# Designing a minibinder against YmaF

A histidine, able both to pack and to hydrogen-bond, sits among tyrosines and leucines on the strands of this site on YmaF from Paenibacillus.

The target sequence, possibly one domain of the protein: MNPQSLHANRTVEPEGPAHAHEFRIRTAPALGHTHHMLLYTYAVNGTGEDGHIHMFQGHTLMADGSHFHRVTGQTGPAIPLPGGKHYHEASGELDDEPFQPKGGYYTTMLSVPRHVHGYAGRSGPPIGTEPPGW

The starting 78-residue minibinder: RRIEIRLDDDPDRVVEADVYRDEDGRLRVSLPDDLRPKYPMVLVSPISEDPGLLYEAVMPTRSGNMIIGLFTLNEEDQ

Here is the predicted structure of the unmutated complex.
């Protein structure tokens, strides 16, 4: 007889205010160019002392008016800063598909071959607090 | 600076809003009063460094970055 596993009761505890971070990154070069990125992470409740991470999904800026890449990822754990603030590090590789803006959305830029840029950087301090609607 | 945002969930709907810099120099969007309770913190995500191209108005949430809409800035506003 295999008894049913006990369900673990979990208490969701407050982990600090909800906030996001901004990353400003210049990618590694590929095919003779780089991209700048301005990324905002998803919001998370947390403090600089709790080791939390943020997910993120975004895109680069266009390189020389040409194309941009999408990116998804997660940060490393919170790293404390003075004054009760913190930051995160992030690194990875961009999506390899080149896109261009078109008609209020974006689509593949077929004239640019698929290619990958690496990236690494650190965030700024928390932005936003846990307001209504987060 | 006053802008018009083409809403992402209703592309035929355009709302007026203001772009401003906060005290840290970061661009933000102030939406009309009827939208502010739903979107309390609106940031700007550029697609191009060149003036006159598309920018995204976005709000970070726990489930993702909500794209509120798109707008353009002319050279005087950058």
């Amino acid at each position: 007889m295999n008894p049913q596993s006990l369900h673990a009761n979990r208490t969701v505890e407050p982990e600090g205010p909800a906030h996001a971070h901004e990353f400003r990154i210049r990618t590694a070069p590929a095919l003779g160019h780089t991209h700048h990125m301005l990324l905002y992470t998803y919001a998370v409740n947390g403090t600089g002392e709790d080791g939390h991470i943020h997910m993120f999904q975004g895109h680069t800026l266009m390189a020389d008016g040409s194309h941009f890449h999408r990116v998804t990822g997660q940060t490393g754990p919170a790293i404390p800063l003075p004054g009760g603030k913190h930051y995160h590090e992030a690194s990875g590789e961009l999506d390899d598909e080149p896109f261009q803006p078109k008609g209020g959305y974006y689509t593949t830029m077929l004239s640019v071959p698929r290619h990958v840029h690496g990236y690494a950087g650190r965030s700024g301090p928390p932005i936003g607090t846990e307001p209504p609607g987060w | 600076r006053r802008i018009e945002i083409r809403l992402d969930d209703d592309p035929d709907r355009v709302v007026e809003a203001d772009v401003y810099r906060d005290e840290d120099g970061r661009l933000r969007v102030s939406l009309p009063d009827d939208l502010r309770p739903k979107y309390p913190m609106v940031l700007v995500s550029p697609i191009s460094e060149d003036p006159g191209l598309l920018y995204e108005a976005v709000m970070p949430t726990r489930s993702g970055n909500m794209i509120i809409g798109l707008f353009t800035l002319n050279e005087e506003d950058q």

That histidine is target His59. Target residues are always marked as such, and all others belong to the binder. Every structure and binding outcome here was computed, with no experiment behind it. Each trial was compared with the reference, the best design up to that point, and since changes came in threes, individual causes could only be inferred.

## Trial 1: P40A+P46N+E49L

Pro46, on strand 4, rested against target Leu38 and Leu61. In the loops, Glu49 touched target Leu61 and Pro40 grazed target Pro132 and Trp134. As a result of the changes, much predicted affinity was lost. No reliable pose emerged, perhaps because polar asparagine suited the leucines poorly.

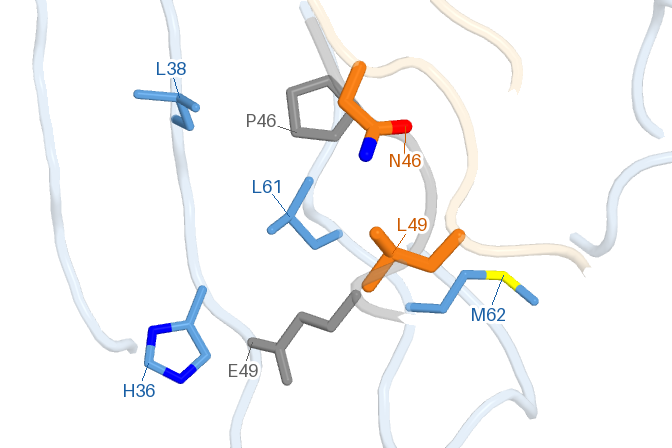
P46N+E49L near target Leu38 and Leu61, with old side chains gray, new ones orange and target residues blue. Each close-up shows one of several predicted models, with close polar atoms joined by dashes; the text follows the consensus of the predictions, so the two can differ.

## Trial 2: P46Y+L53R+S63P

Pro46 again lay on the leucine pair, while loop residues Leu53 and Ser63 brushed target Met62 and Tyr42, respectively. Relative to the reference, the changes greatly weakened the modelled association. The binder could not be placed with confidence; tyrosine may have been too large for proline's spot.

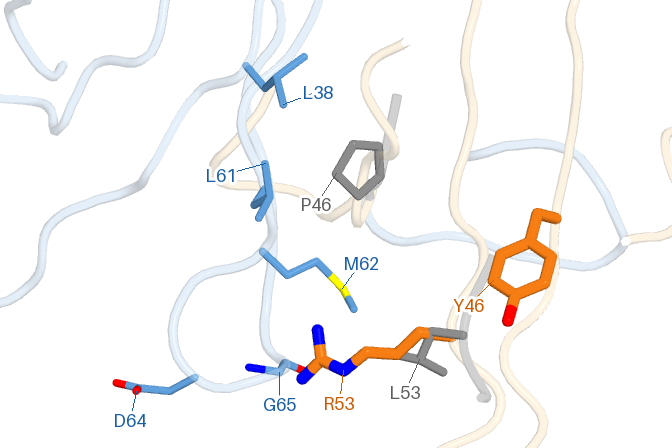
P46Y+L53R laid onto the reference pose, near target Leu38, Leu61 and Met62.

## Trial 3: V44A+E56N+M66A

Val44's backbone hydrogen-bonded to target Tyr40, Glu56 bonded to and leaned on target His59, and Met66 had no lasting partner. Together, the changes appeared to disfavor predicted binding. The pose shifted, Asn56 missed the histidine, and Ile47 lost target Met62 and Phe68. Ala44 kept the backbone bond, which needs no particular side chain.

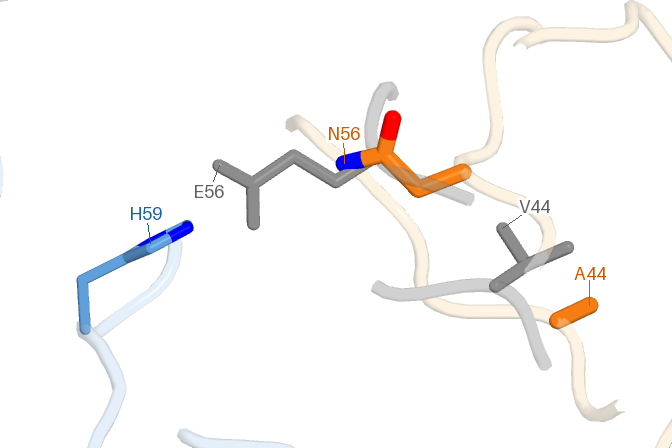
V44A+E56N, shown with target His59.

## Trial 4: L43V+P46V+E56Q

These strand residues met target Tyr40, the leucine pair and target His59, respectively. The changes left the binder's computed hold far looser, with no dependable pose. Valine is hydrophobic too, so shape may have mattered more than oiliness.

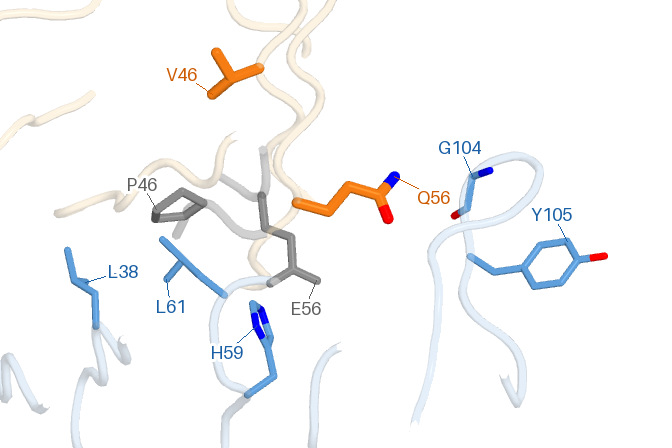
P46V+E56Q laid onto the reference pose, near target Leu38, His59 and Leu61.

## Trial 5: M41E+E49Q+S63D

In the loops, Met41 lay against target Gly128 and Trp134, Glu49 touched target Leu61, and Ser63 skimmed target Tyr42. With these changes, predicted affinity was lost. Positions 49 and 63 kept their partners, but Glu41 lost the tryptophan, plausibly because a carboxylate covers an aromatic ring less well than methionine.

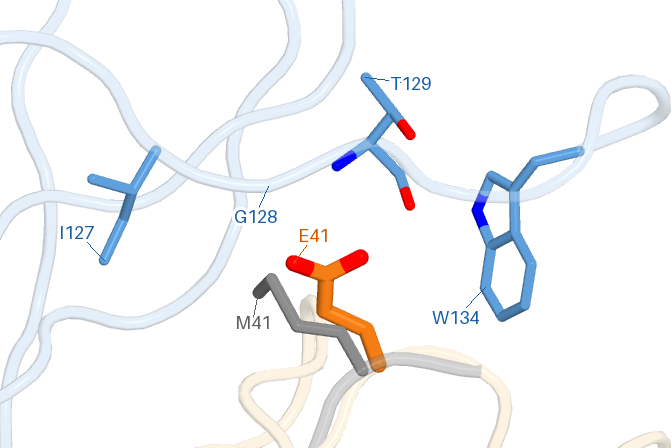
M41E beside target Gly128 and Trp134.

## Trial 6: P40H+E56N+P60I

Pro40 grazed target Pro132 and Trp134; on strand 5, Glu56 held target His59 and Pro60 sat on target Ala20. Relative to the reference, the changes greatly strengthened the predicted association, and this design became the reference.

In a shifted pose, His40 packed against target Ala18 and hydrogen-bonded to the backbone of target Gly128. Asn56 kept both histidine contacts, unlike in trial 3, while Ile60 touched the target only lightly. Arg6 reached target Tyr105, and Asp8 bonded to target Tyr105 and Tyr106, although Val44 and Thr61 lost backbone bonds. The new seating may have mattered more than any one side chain.

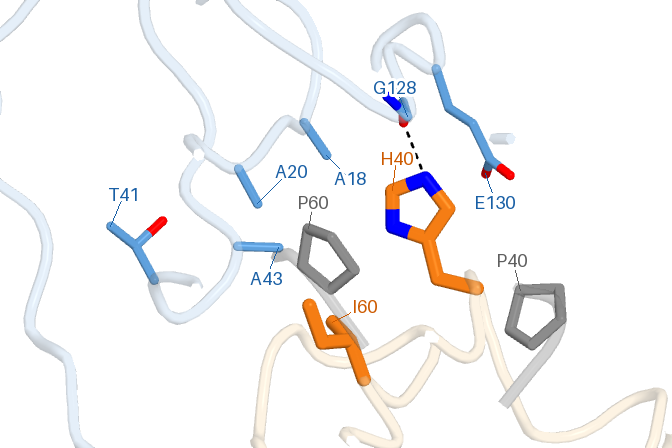
P40H+P60I near target Ala18, Ala20 and Gly128, with the old binder laid onto the new pose.

## Trial 7: V44A+E49D+I68P

Val44 now only brushed target Tyr40, Glu49 touched target Leu61, and Ile68 met target Gln57. As a set, the changes appeared to disfavor modelled binding strongly, and no trustworthy pose remained. Proline lacks a backbone NH and may have disrupted strand 6.

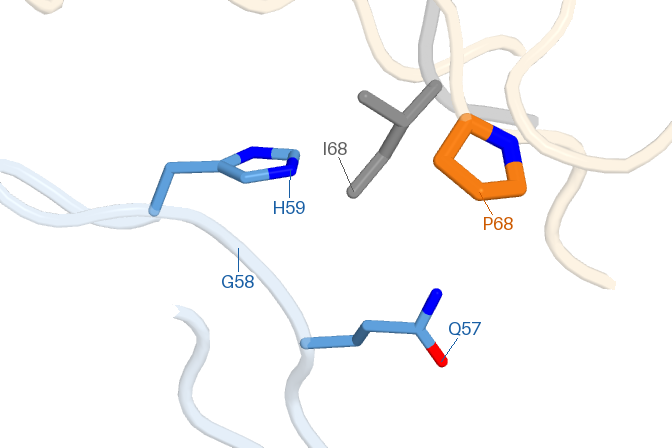
I68P beside target Gln57, Gly58 and His59.

## Trial 8: R6Y+I47Q+G64M

Arg6 leaned on target Tyr105, and Ile47 on target His59 and Phe68. Ile47 and Gly64 also paired their backbones with target Met62 and Ala43, respectively. The changes left the predicted hold far looser and the placement uncertain. Glutamine may have spoiled hydrophobic packing, or methionine crowded glycine's space.

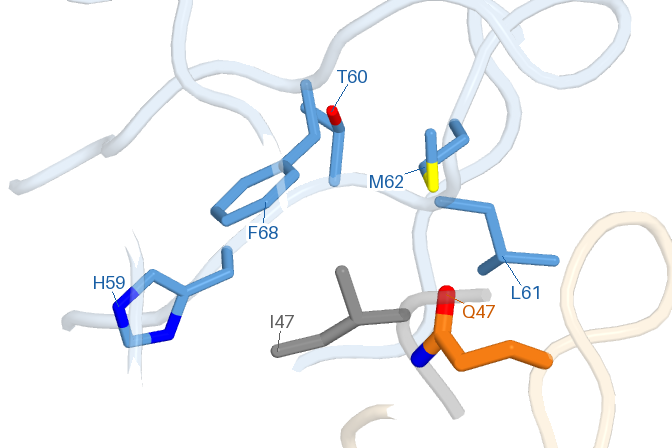
I47Q laid onto the reference pose, near target His59, Met62 and Phe68.

## Trial 9: H40P+M59F+M66A

His40 engaged target Ala18 and Gly128, Met59 had no steady partner, and Met66, on strand 6, spanned target Tyr40, Thr41, Tyr42 and Gln57. As a result of the changes, predicted affinity was gained, making this the new reference.

The pose moved again. The restored Pro40 met target Trp134, while Ala66 packed against target Tyr42 and Phe59 grazed it. Arg26 gained target Tyr40 and Ile127, and Tyr39 gained target Ala18, though Asp8 lost target Tyr106. The smaller residue at 66 may have allowed this resettling, but M66A had also been part of the loss in trial 3, so context probably mattered.

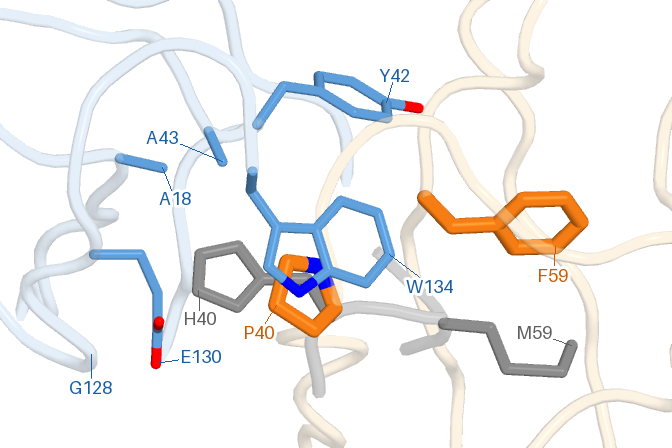
H40P+M59F near target Ala18, Tyr42 and Trp134.

## Trial 10: Y39F+F59Y+I60L

Loop residue Tyr39 covered target Ala18, Ala43 and Val44 and hydrogen-bonded to target Asn45. Ile60 and, faintly, Phe59 touched target Tyr42. Against the reference, the changes sharply weakened the computed association, leaving no reliable pose. Losing Tyr39's hydroxyl, the likely link to the asparagine, may have contributed.

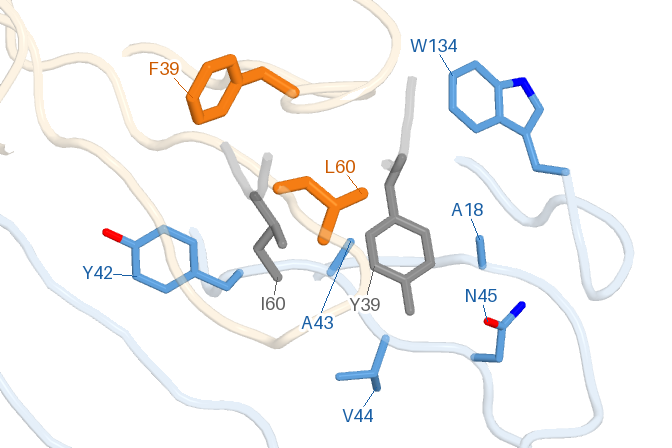
Y39F+I60L laid onto the reference pose, near target Tyr42 and Asn45.

## Trial 11: R6S+P40A+L70A

Arg6 touched target Tyr105, Pro40 met target Trp134, and Leu70 nestled among target His59, Tyr105 and Tyr106. Together, the changes appeared to disfavor predicted binding heavily. No convincing complex formed, possibly because all three smaller side chains offered the rings less surface.

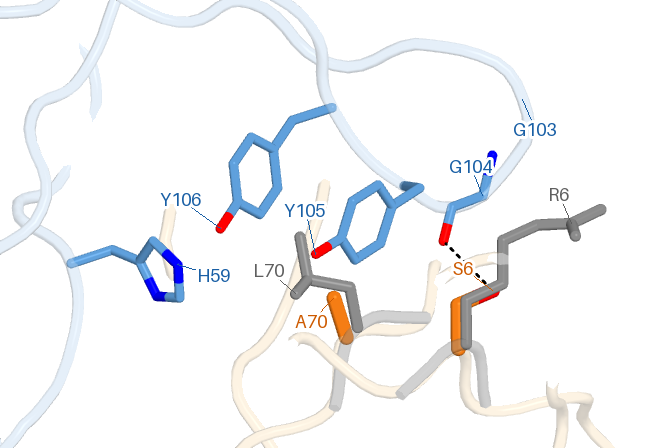
R6S+L70A near target His59, Tyr105 and Tyr106.

## Trial 12: P37A+F59M+I67T

Pro37 skimmed target Trp134, while Phe59 brushed target Tyr42 and Ile67's backbone bonded to it. The changes left the modelled hold far looser, without a credible pose. Such light or backbone-only contacts did not explain so large a loss.

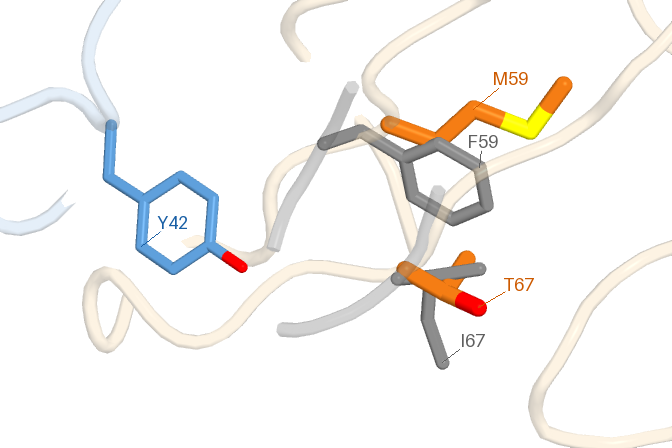
F59M+I67T beside target Tyr42.

## Trial 13: P37L+F59L+I60M

Pro37 grazed target Trp134, and Phe59 grazed target Tyr42, where Ile60 packed. With these changes, much computed affinity was lost. Neither leucine found a steady partner. Met60 added target Ala43, but Arg26 lost target Tyr40 and Ile127, suggesting that local contact came at a cost elsewhere.

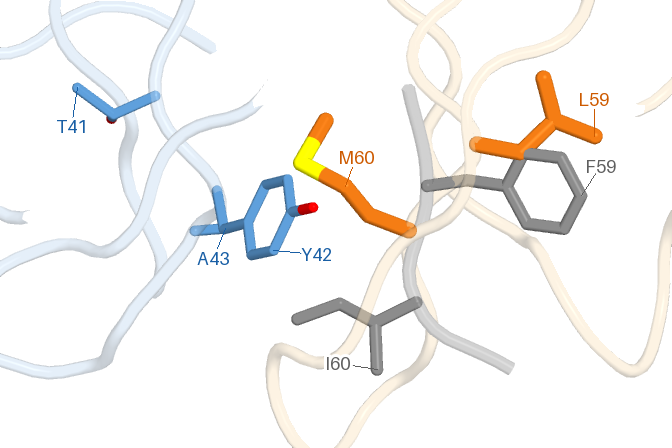
F59L+I60M near target Thr41, Tyr42 and Ala43.

## Trial 14: P37A+A66M+I67T

Pro37 brushed target Trp134, while Ala66 and Ile67's backbone engaged target Tyr42. Relative to the reference, the changes greatly weakened the predicted association. Met66 added target Phe56 and Gln57, but Thr67 lost the backbone bond and Arg26 its salt bridge to target Glu22. As in trial 12, polar threonine may have unsettled strand 6, though P37A was also shared.

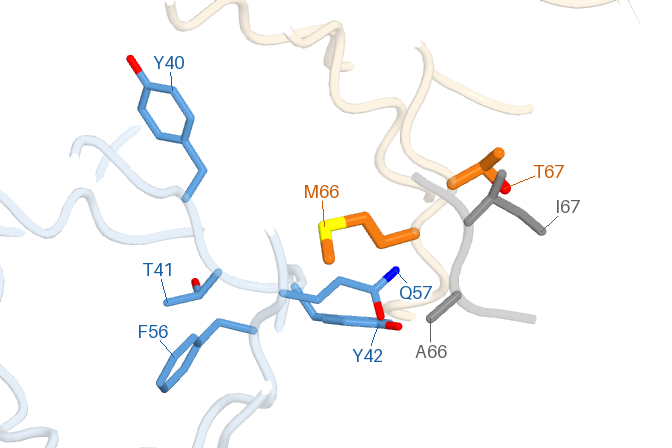
A66M+I67T near target Tyr42, Phe56 and Gln57.

## Trial 15: R6L+P11V+P46I

Arg6 rested on target Tyr105, Pro11 had no regular contact, and Pro46 met target Leu38 and Leu61. As a group, the changes appeared to disfavor computed binding strongly. Like every earlier variant lacking Pro46, this one had no dependable pose, hinting that proline's compact, rigid ring mattered.

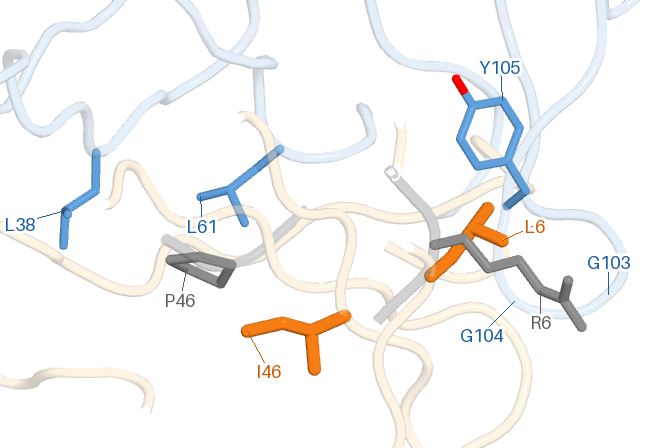
R6L+P46I laid onto the reference pose, near target Leu38, Leu61 and Tyr105.

## Trial 16: R26E+N56Q+I60F

Arg26, on strand 3, formed the salt bridge to target Glu22, Asn56 held target His59, and Ile60 met target Tyr42. The changes left the predicted hold far looser. Glu26 lost all steady contact, probably repelled by the like charge. The longer Gln56 bonded to the histidine's backbone instead, and Phe60 added target Ala43.

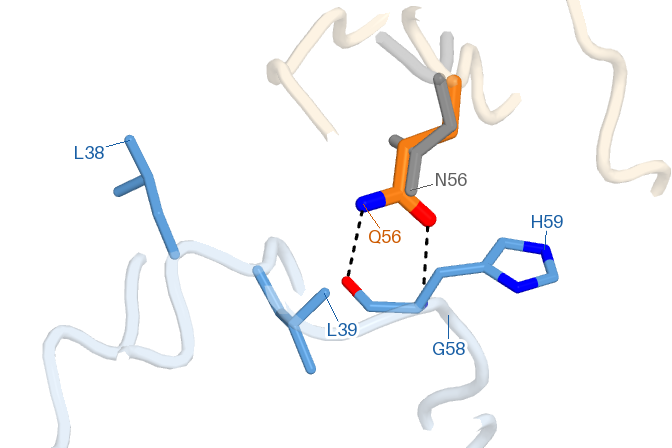
N56Q near target Leu38, Gly58 and His59.

## Trial 17: P40E+M41Q+I60F

Pro40 lay on target Trp134, Met41 on target Ala18, Ala43 and Gly128, and Ile60 on target Tyr42. As a result of the changes, much modelled affinity was lost, along with any reliable placement. Glutamate and glutamine may have been too polar for this loop's largely nonpolar partners.

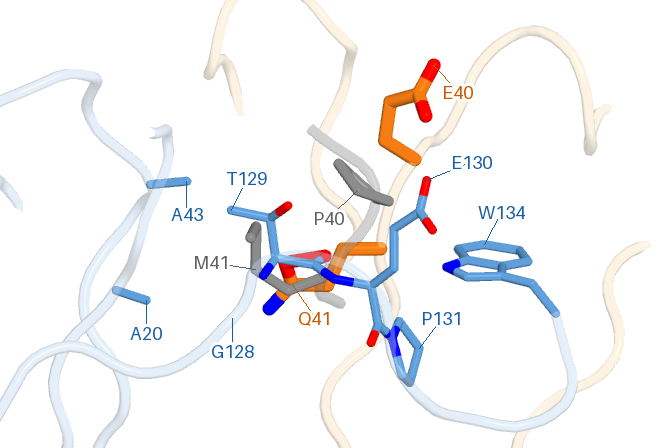
P40E+M41Q near target Ala43, Gly128 and Trp134.

## Trial 18: P40Y+L54A+F59W

Pro40 touched target Trp134, Leu54 packed among target Phe68, Pro101 and Gly104, and Phe59 skimmed target Tyr42. Against the reference, the changes severely weakened the predicted association, and the pose was unresolved. Alanine may have left a gap, or the larger rings may have crowded the interface.

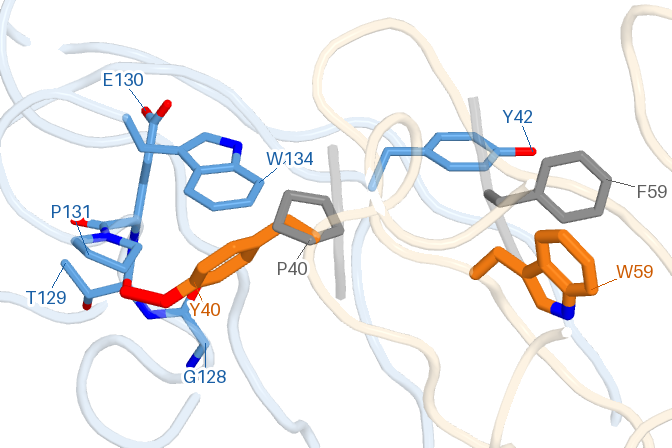
P40Y+F59W near target Tyr42 and Trp134.

## Trial 19: R6Q+I60L+L70F

Arg6 met target Tyr105, Ile60 met target Tyr42, and Leu70 bridged target His59, Tyr105 and Tyr106. Together, the changes appeared to disfavor predicted binding strongly. Gln6 kept its partner, but Leu60 moved to target Ala43 and Phe70 retained only the histidine. Packing on these tyrosines seemed to depend on side-chain shape.

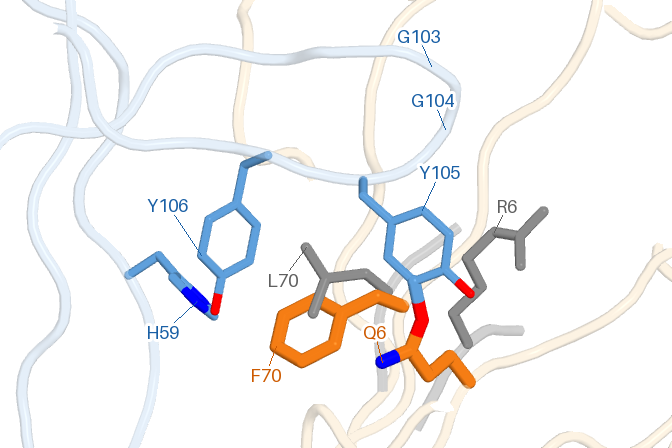
R6Q+L70F near target His59, Tyr105 and Tyr106.

## What the target wants

The best design came from trial 9. It carried E56N+M59F+P60I+M66A, had a confidently modelled interface, and was predicted to bind far better than the start.

Its sequence: RRIEIRLDDDPDRVVEADVYRDEDGRLRVSLPDDLRPKYPMVLVSPISEDPGLLYNAVFITRSGNAIIGLFTLNEEDQ

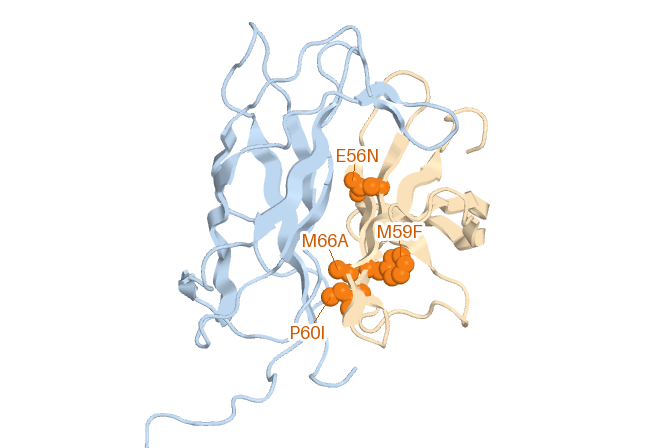
The final complex, with the target pale blue, the binder pale orange and side chains differing from the start as orange spheres.

Although no change was tested alone, the predictions favored surrounding target His59 with a short hydrogen-bonding side chain, Asn56, and the aliphatic Ile47, Ile68 and Leu70. They favored Pro46 against target Leu38 and Leu61, Leu54 against target Phe68, and Val58, Ile60 and a small Ala66 around target Tyr42, which also bonded to Ile67's backbone. Elsewhere they preferred positive Arg26 opposite target Glu22, Tyr39 bonded to target Asn45, and nonpolar Pro40 and Met41 near target Trp134 and Gly128.

They disfavored combinations that replaced Pro46 or Ile60, reversed the charge at 26, put proline in strand 6, or made positions 41, 47 or 67 polar. Extra bulk often added a local contact while others were lost, so the predictions rewarded side chains that fitted the pose as a whole.